The target was a putative phage head-tail adaptor from Leuconostoc.

Target sequence: MFNVKPSNFNHIVYFGEVGSQMGEDGIERDTFIPKFSAKFSPKSRSMTQQYSIFGTELQDTILIVIRHNKSVKRGLVVKMPNGRAYDIADISSDEQNIYITYDIITLKLNDKIEIGD

Starting nanobody, numbered sequentially along the chain: QLQLQESGPGLVKPSETLSLTCTVSGGSISSSFSSWGWIRQPPGKGLEWIGDIDRFGTSFYNPSLENRVTISVDTSKNQFSLKLSSVTAADTAVYYCARFHRESQYDIRLLVRGQGTLVTVSS

Predicted complex (target, then binder):
């Protein structure tokens, strides 16, 4: 069950796409191209939830919550405040509240993508 | 070298809207993960953060002012703006536009500040 408390959406995350950019060494690399930003709240897993993903491809993923955003889809890349890029492994929506809905986004680190700037 | 320049009226009547624009030169709003915003210093008092916005429109505001403040960004003009509604004499201050680094609601650092412009609220 997803419970949304009046907690703060007080962190910034960037969503974007991957582009190819020629480095100064002539090698083409995948580079993060930001398209929009959103406020998010970090979400932790319970011990039971962590055990359920242990040994799976999701064991090293993290969760964030955002207000529902139609632009957030699989295939986008995410820049977190730590400066690192993540792939979207899953998007889960809570539709219990007809006025405000939230998305839970599962992120998996992708250190093959260069963050510009 | 990045420079920030405030512009706008220096005198505003009570109950009206204070409107300022900041023009950025020597750098680009659209190519930065920085936040852009405003601080002010009333006469004889310390600096007060007003709010800031990123290039995509995600903003944070000082809770004491958030009912009256709007900050906007125009990346095509390399400008951002402040509107503060329903002003009183308490809003008389030197207003500075600024570049910030923001990681969260509570983690913000001032990187660059403009020269400042005095705005007086008076009949």
């Amino acid at each position: 069950m997803f419970n949304v408390k009046p907690s703060n959406f007080n962190h910034i995350v960037y969503f974007g796409e991957v582009g190819s950019q020629m480095g100064e060494d002539g090698i083409e690399r995948d580079t993060f191209i930001p398209k929009f930003s959103a406020k998010f709240s970090p979400k932790s897993r319970s011990m039971t939830q962590q055990y359920s993903i242990f040994g799976t491809e999701l064991q090293d993923t993290i969760l964030i919550v955002i207000r529902h955003n139609k632009s957030v889809k699989r295939g986008l890349v995410v820049k977190m405040p730590n400066g690192r890029a993540y792939d979207i492994a899953d998007i889960s929506s809570d539709e219990q509240n007809i006025y405000i809905t939230y998305d839970i986004i599962t992120l998996k680190l992708n250190d093959k993508i260069e963050i510009g700037d | 070298q990045l420079q920030l320049q405030e512009s706008g009226p220096g005198l505003v009547k009570p109950s009206e809207t204070l409107s300022l624009t900041c023009t950025v030169s020597g750098g680009s709003i659209s190519s930065s993960f920085s936040s852009w915003g405003w601080i002010r210093q009333p006469p004889g008092k310390g600096l007060e953060w007003i709010g800031d916005i990123d290039r995509f429109g995600t903003s944070f505001y000082n809770p004491s002012l958030e009912n009256r403040v709007t900050i906007s960004v125009d990346t095509s003009k390399n400008q951002f703006s402040l509107k503060l509604s329903s002003v009183t004499a308490a809003d008389t201050a030197v207003y500075y536009c600024a570049r910030f680094h923001r990681e969260s609601q509570y983690d913000i650092r001032l990187l660059v500040r403009g020269q400042g412009t005095l705005v007086t609220v008076s009949s």

All structures and binding outcomes described here were predicted by computation, and none was measured.

The predicted effect of E103T on binding, judged against the starting nanobody as template, was a large reduction. E103, in the binder's CDR3, had only grazed target H11, I12 and P81, yet the mutant could not be placed reliably on the target. Such light contacts did not explain the loss, and the template was kept.

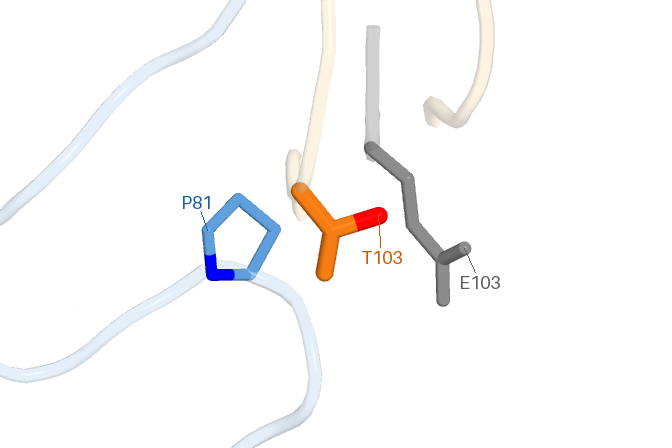
E103T beside target P81, with the old side chain in gray, the new one in orange and the target in blue. Only one of the repeated predictions is pictured each time, with dashes for its possible hydrogen bonds; a bond that most other predictions lack is treated as absent in the text.

With F33D in CDR1, the complex was expected to be far less stable. The binder's phenylalanine had rested against target Y14, F32, P34, K79 and D117, whereas the aspartate design had no dependable binding mode. A small carboxylate was probably a poor partner for these rings and may have been repelled by D117.

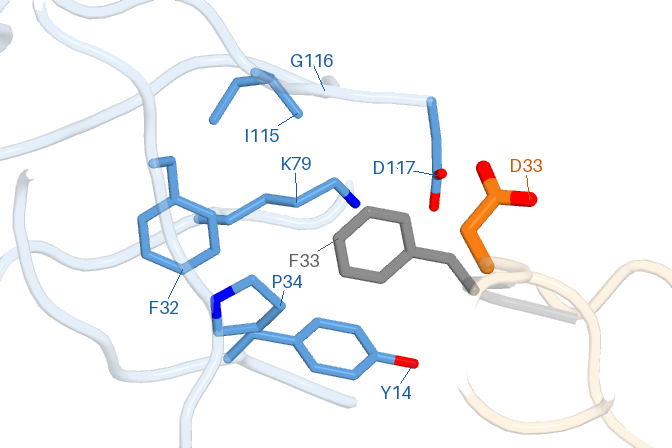
F33D laid onto the template's pose, among target Y14, F32, P34, K79, I115, G116 and D117.

The next design carried F60Y and was predicted to bind much more weakly. F60 of CDR2 had lain against target N10, I12 and K39, but with tyrosine no convincing complex emerged. The added hydroxyl may have lacked room or a hydrogen-bonding partner.

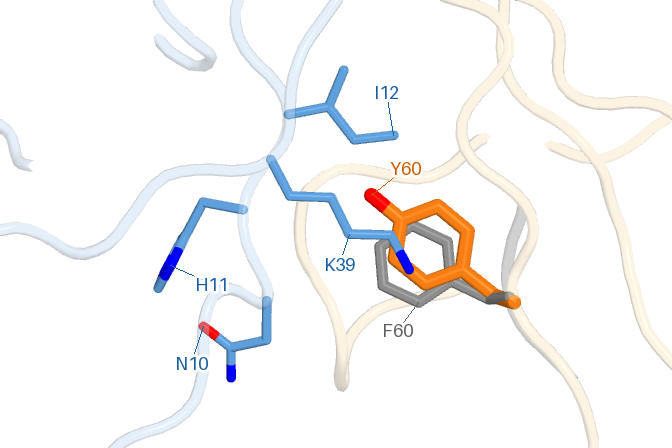
F60Y superimposed on the template's pose, with target N10, H11, I12 and K39.

The computed effect of S32G was an improvement in binding. S32 of CDR1 had made no lasting contact, while glycine formed a backbone-to-backbone hydrogen bond with target D117, and the neighboring binder F33 gained contact with target I115. Glycine's conformational freedom plausibly let the loop settle closer. This design became the template.

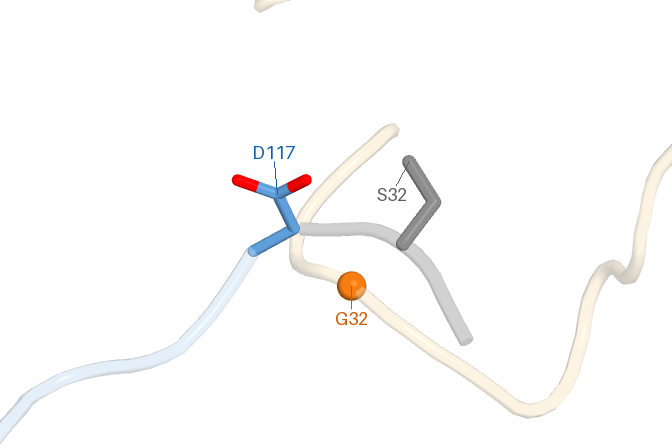
S32G beside target D117.

When that template acquired G32E, the modelled complex was far less stable. Where glycine had bonded to the backbone of target D117, glutamate left the binder without a trustworthy orientation. Like serine, it would allow fewer backbone conformations, and it may also have brought negative charge too near D117. G32 was retained.

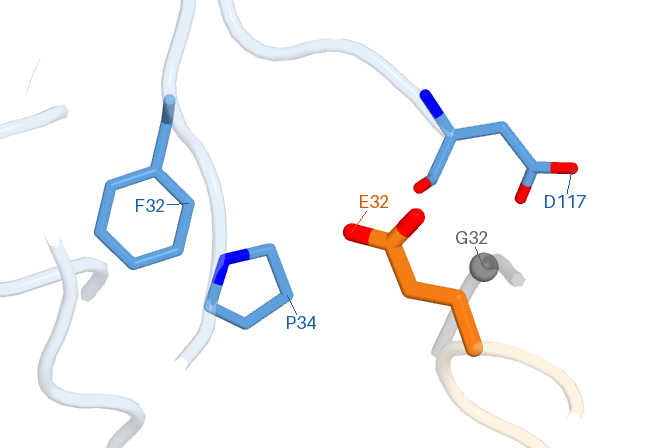
G32E with target F32, P34 and D117.

For S35F, also in CDR1, the prediction was stronger binding. The serine had not engaged the target consistently, but phenylalanine reached target I12. Covering this aliphatic side chain with a ring probably enlarged the buried nonpolar surface. The template now carried S32G+S35F.

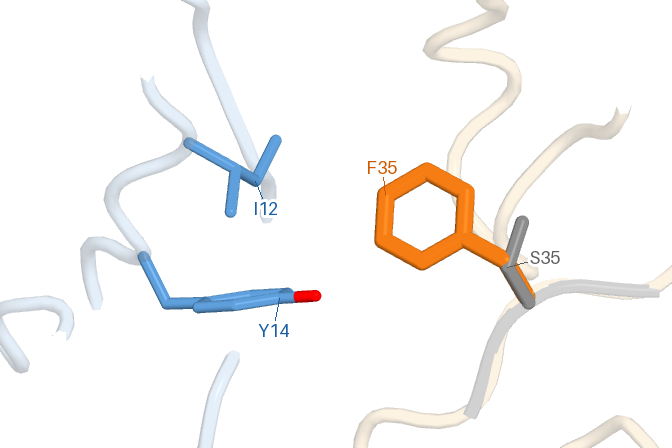
S35F with target I12 and Y14.

Judged against this template, F56V brought a large reduction in predicted binding. The CDR2 ring had spanned target Y14, P34, K35, F36 and S37, and the valine design could not be positioned with confidence. Hydrophobicity alone seemed insufficient, since a short, branched side chain cannot cover so broad a patch.

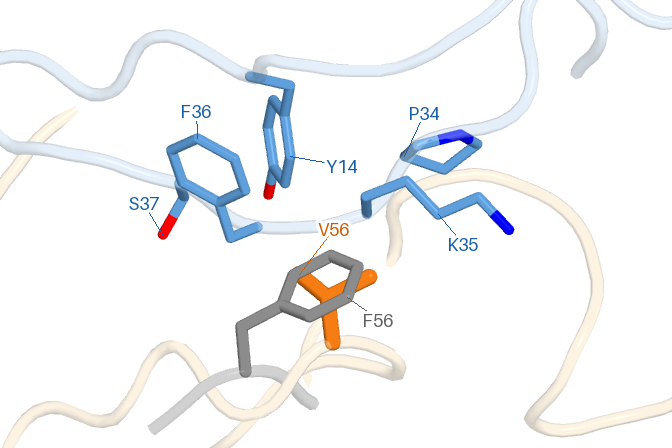
F56V against target Y14, P34, K35, F36 and S37.

With E103T introduced into the S32G+S35F template, the complex was predicted to be more stable. By this stage the binder's E103 shared a main-chain hydrogen bond with target I12 and leaned on target P81, and threonine kept both interactions, so the contacts did not explain the gain. A β-branched residue may have favored the extended backbone suited to pairing with a target strand. The same mutation had been strongly unfavorable in the starting nanobody, which suggested that its value depended on how the CDR1 mutations had seated the binder. The template became S32G+S35F+E103T.

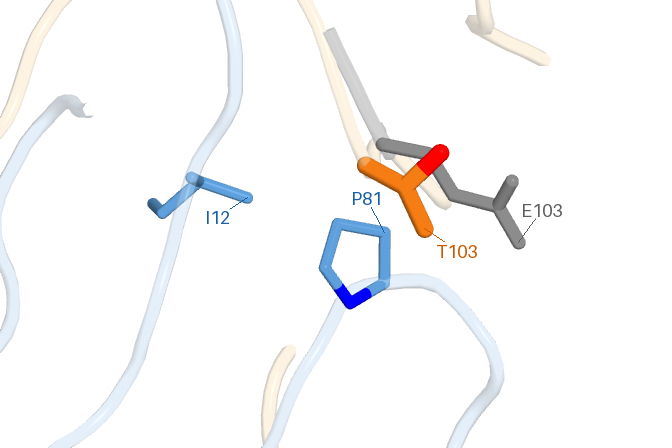
E103T with target I12 and P81.

A design with T103W was predicted to bind more weakly. Tryptophan also preserved the backbone bond to target I12 and the contact with P81, leaving no obvious cause for the decline. Its bulk reached no new partner and perhaps suited the local backbone less well, and T103 stayed.

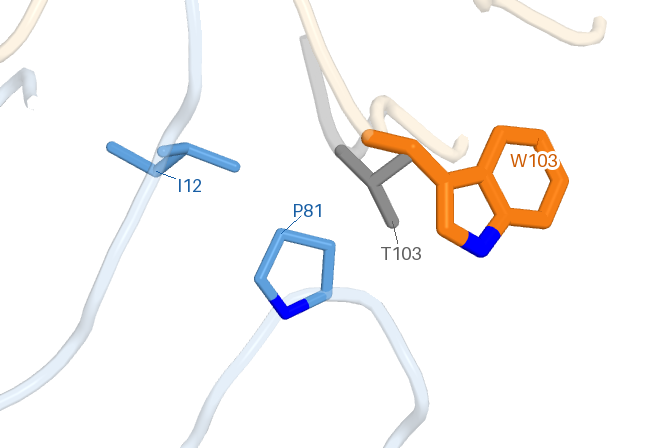
T103W with target I12 and P81.

The effect of D54Y on modelled binding was a severe reduction. D54 of CDR2 had hydrogen-bonded to target S37, and the tyrosine design yielded no reliable complex. A large ring probably could not reproduce that short polar link.

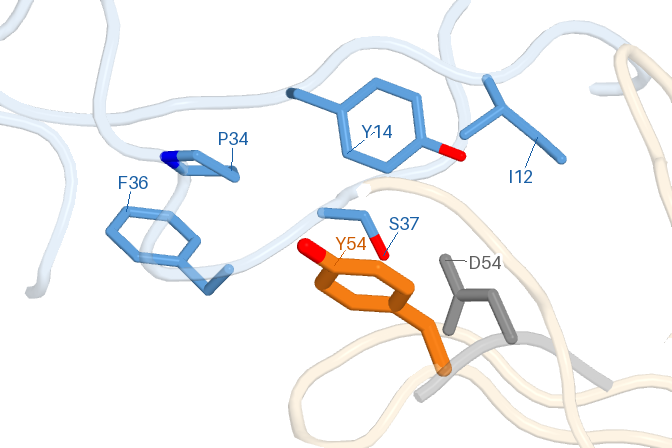
D54Y among target I12, Y14, P34, F36 and S37.

With D54V, the complex was likewise expected to be far less stable, and its geometry was uncertain. Valine is close to aspartate in size, but its side chain cannot hydrogen-bond to target S37. Together, the two replacements pointed to loss of the polar interaction more than to crowding alone.

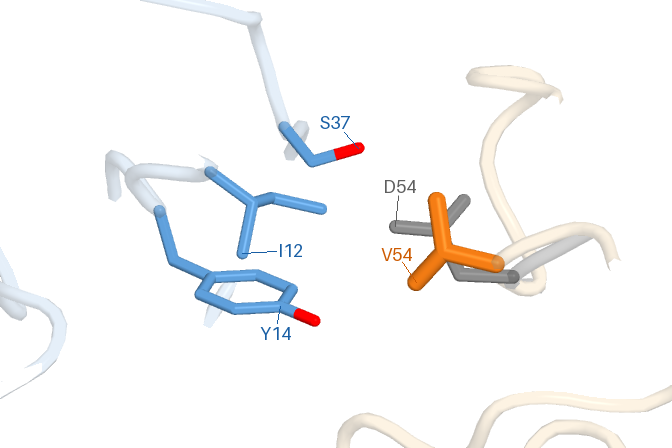
D54V laid onto the template's pose, with target I12, Y14 and S37.

For F56D, the prediction was much weaker binding. The binder's ring had covered target Y14 and the stretch from P34 to S37, and with aspartate no credible arrangement was found. This mutation presumably gave up nonpolar surface while adding a charge that was costly to bury.

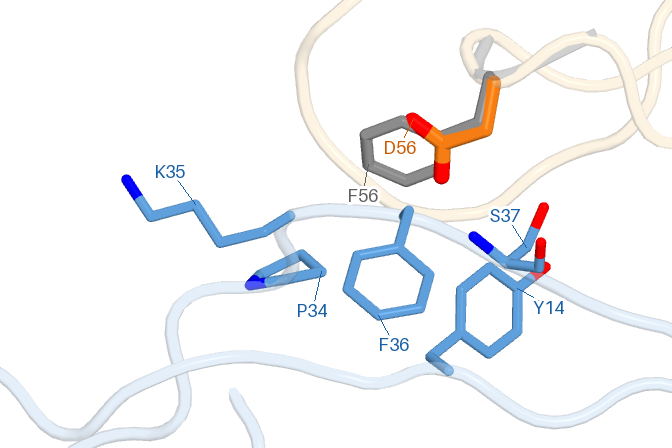
F56D superimposed on the template's pose, with target Y14, P34, K35, F36 and S37.

The computed effect of F56R was also a large reduction in binding. Arginine offered length, but the design found no well-defined fit to replace the ring's contacts around target Y14 and F36. With small hydrophobic, acidic and long basic replacements all disfavored, the patch appeared to need a flat, uncharged ring.

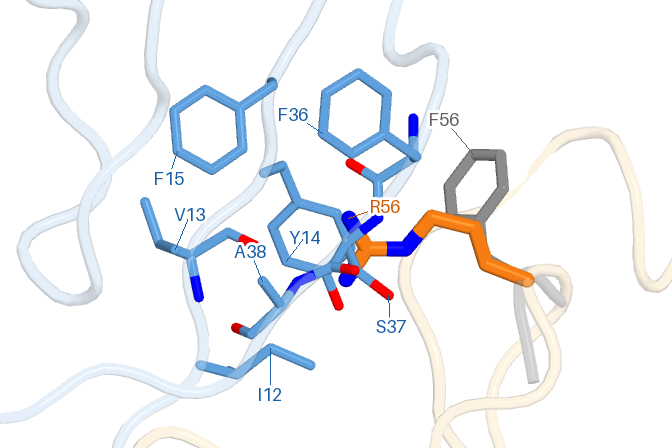
R56 of the F56R design laid onto the template's pose, with target I12, V13, Y14, F15, F36, S37 and A38.

When the binder acquired S104L in CDR3, the modelled complex was less stable. Serine had sat against target H11, whereas leucine contacted target P81. The binder's T103 lost both its own contact with P81 and its backbone bond to target I12, and a backbone hydrogen bond that binder F33 made to target Y14 in the template also disappeared. Leucine seemed to displace its neighbor, with effects reaching CDR1, and S104 was kept.

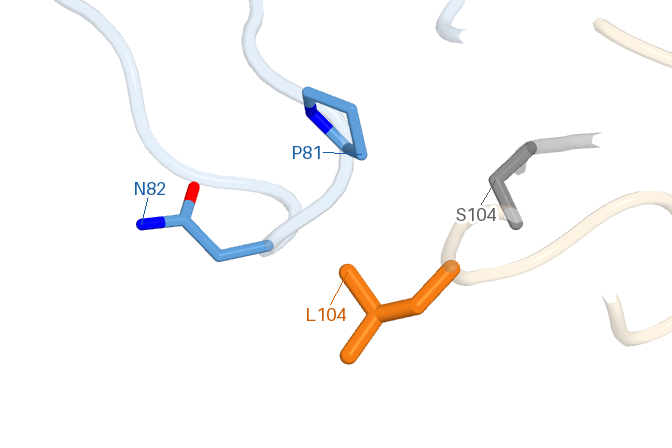
S104L near target P81 and N82, with the template binder laid onto the new pose.

A design with Q105K was predicted to bind about as well as the template. Both residues at this CDR3 position lay against target N10 and bonded to it backbone to backbone. An interaction made through the main chain could probably accept either long polar side chain. The mutation was not carried forward.

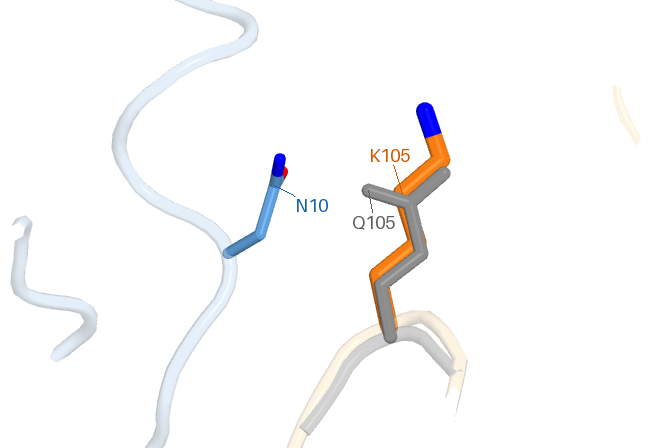
Q105K beside target N10.

The expected effect of S59T on binding was essentially neutral. The backbone hydrogen bond from this CDR2 position to target K39 persisted, and the extra methyl group found no partner. The template kept S59.

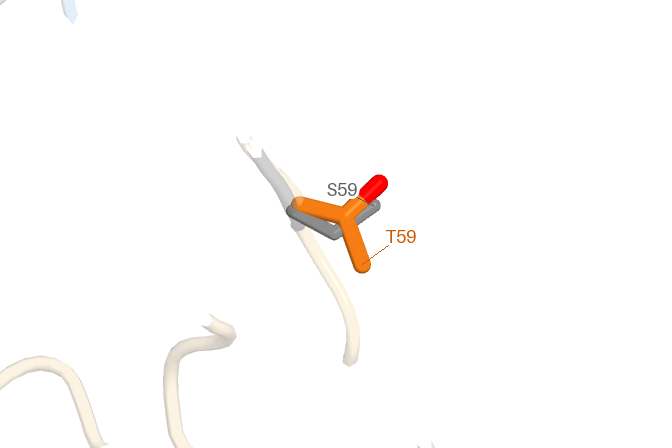
S59T, with no target residue near enough to be drawn.

With F60D, the complex was predicted to be far less stable. The binder's phenylalanine had rested on target K39, while aspartate instead touched and hydrogen-bonded to target N10, and the binder shifted. Binder D54 gained a hydrogen bond to target Y14, but binder F33 lost its backbone bond to that residue, and T103 lost its hold on target I12 and P81. The new polar contacts apparently could not repay the lost packing and backbone pairing, and the mutation was left out.

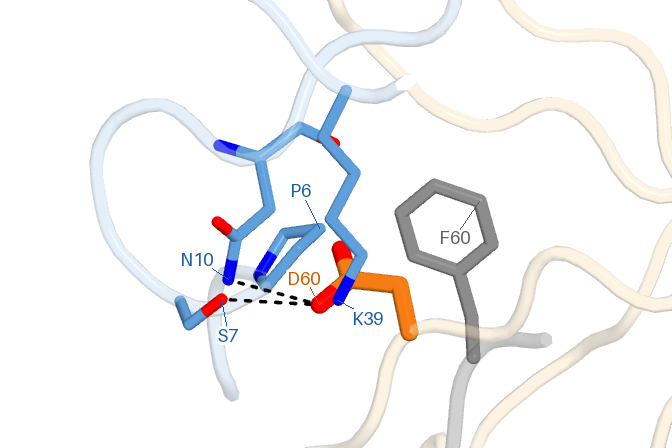
F60D with target P6, S7, N10 and K39.

The highest-ranked design of the series was S32G+S35F+E103T, which had a confidently modelled interface and was predicted to bind far better than the starting nanobody.

Its sequence was: QLQLQESGPGLVKPSETLSLTCTVSGGSISSGFSFWGWIRQPPGKGLEWIGDIDRFGTSFYNPSLENRVTISVDTSKNQFSLKLSSVTAADTAVYYCARFHRTSQYDIRLLVRGQGTLVTVSS

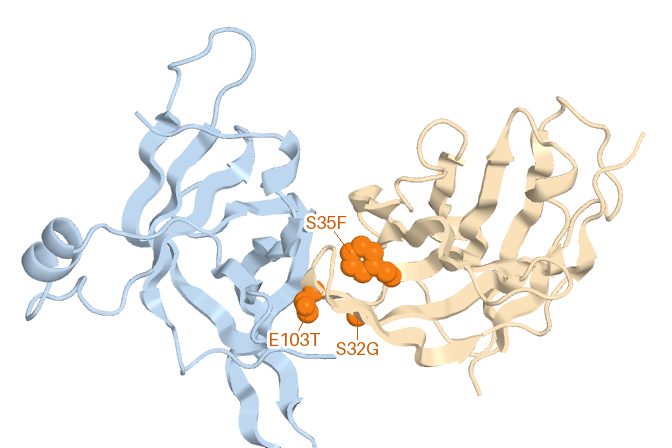
The whole final complex, with the target in pale blue, the binder in pale orange and the side chains that differ from the start as orange spheres.

Overall, the predictions favored a binder that laid aromatic rings over the target's strands and secured them with hydrogen bonds. Phenylalanine was preferred at binder position 33, against target Y14, F32 and P34; at 35, over target I12; at 56, along target Y14 and P34 to S37; and at 60, against target K39, where even tyrosine was disfavored. Binder position 54 called for a short hydrogen-bond acceptor, aspartate, directed at target S37, to which binder T58 also bonded.

Where the binder's backbone made the bond, the predictions favored glycine at 32 and threonine at 103, the latter only with the CDR1 mutations in place, while 59 and 105 tolerated conservative changes. Serine was preferred to leucine at 104. The changes to avoid were shrinking or charging the rings at 33, 56 and 60, placing glutamate at 32, exchanging D54 for a nonpolar or aromatic residue, and adding bulk at 103 or 104.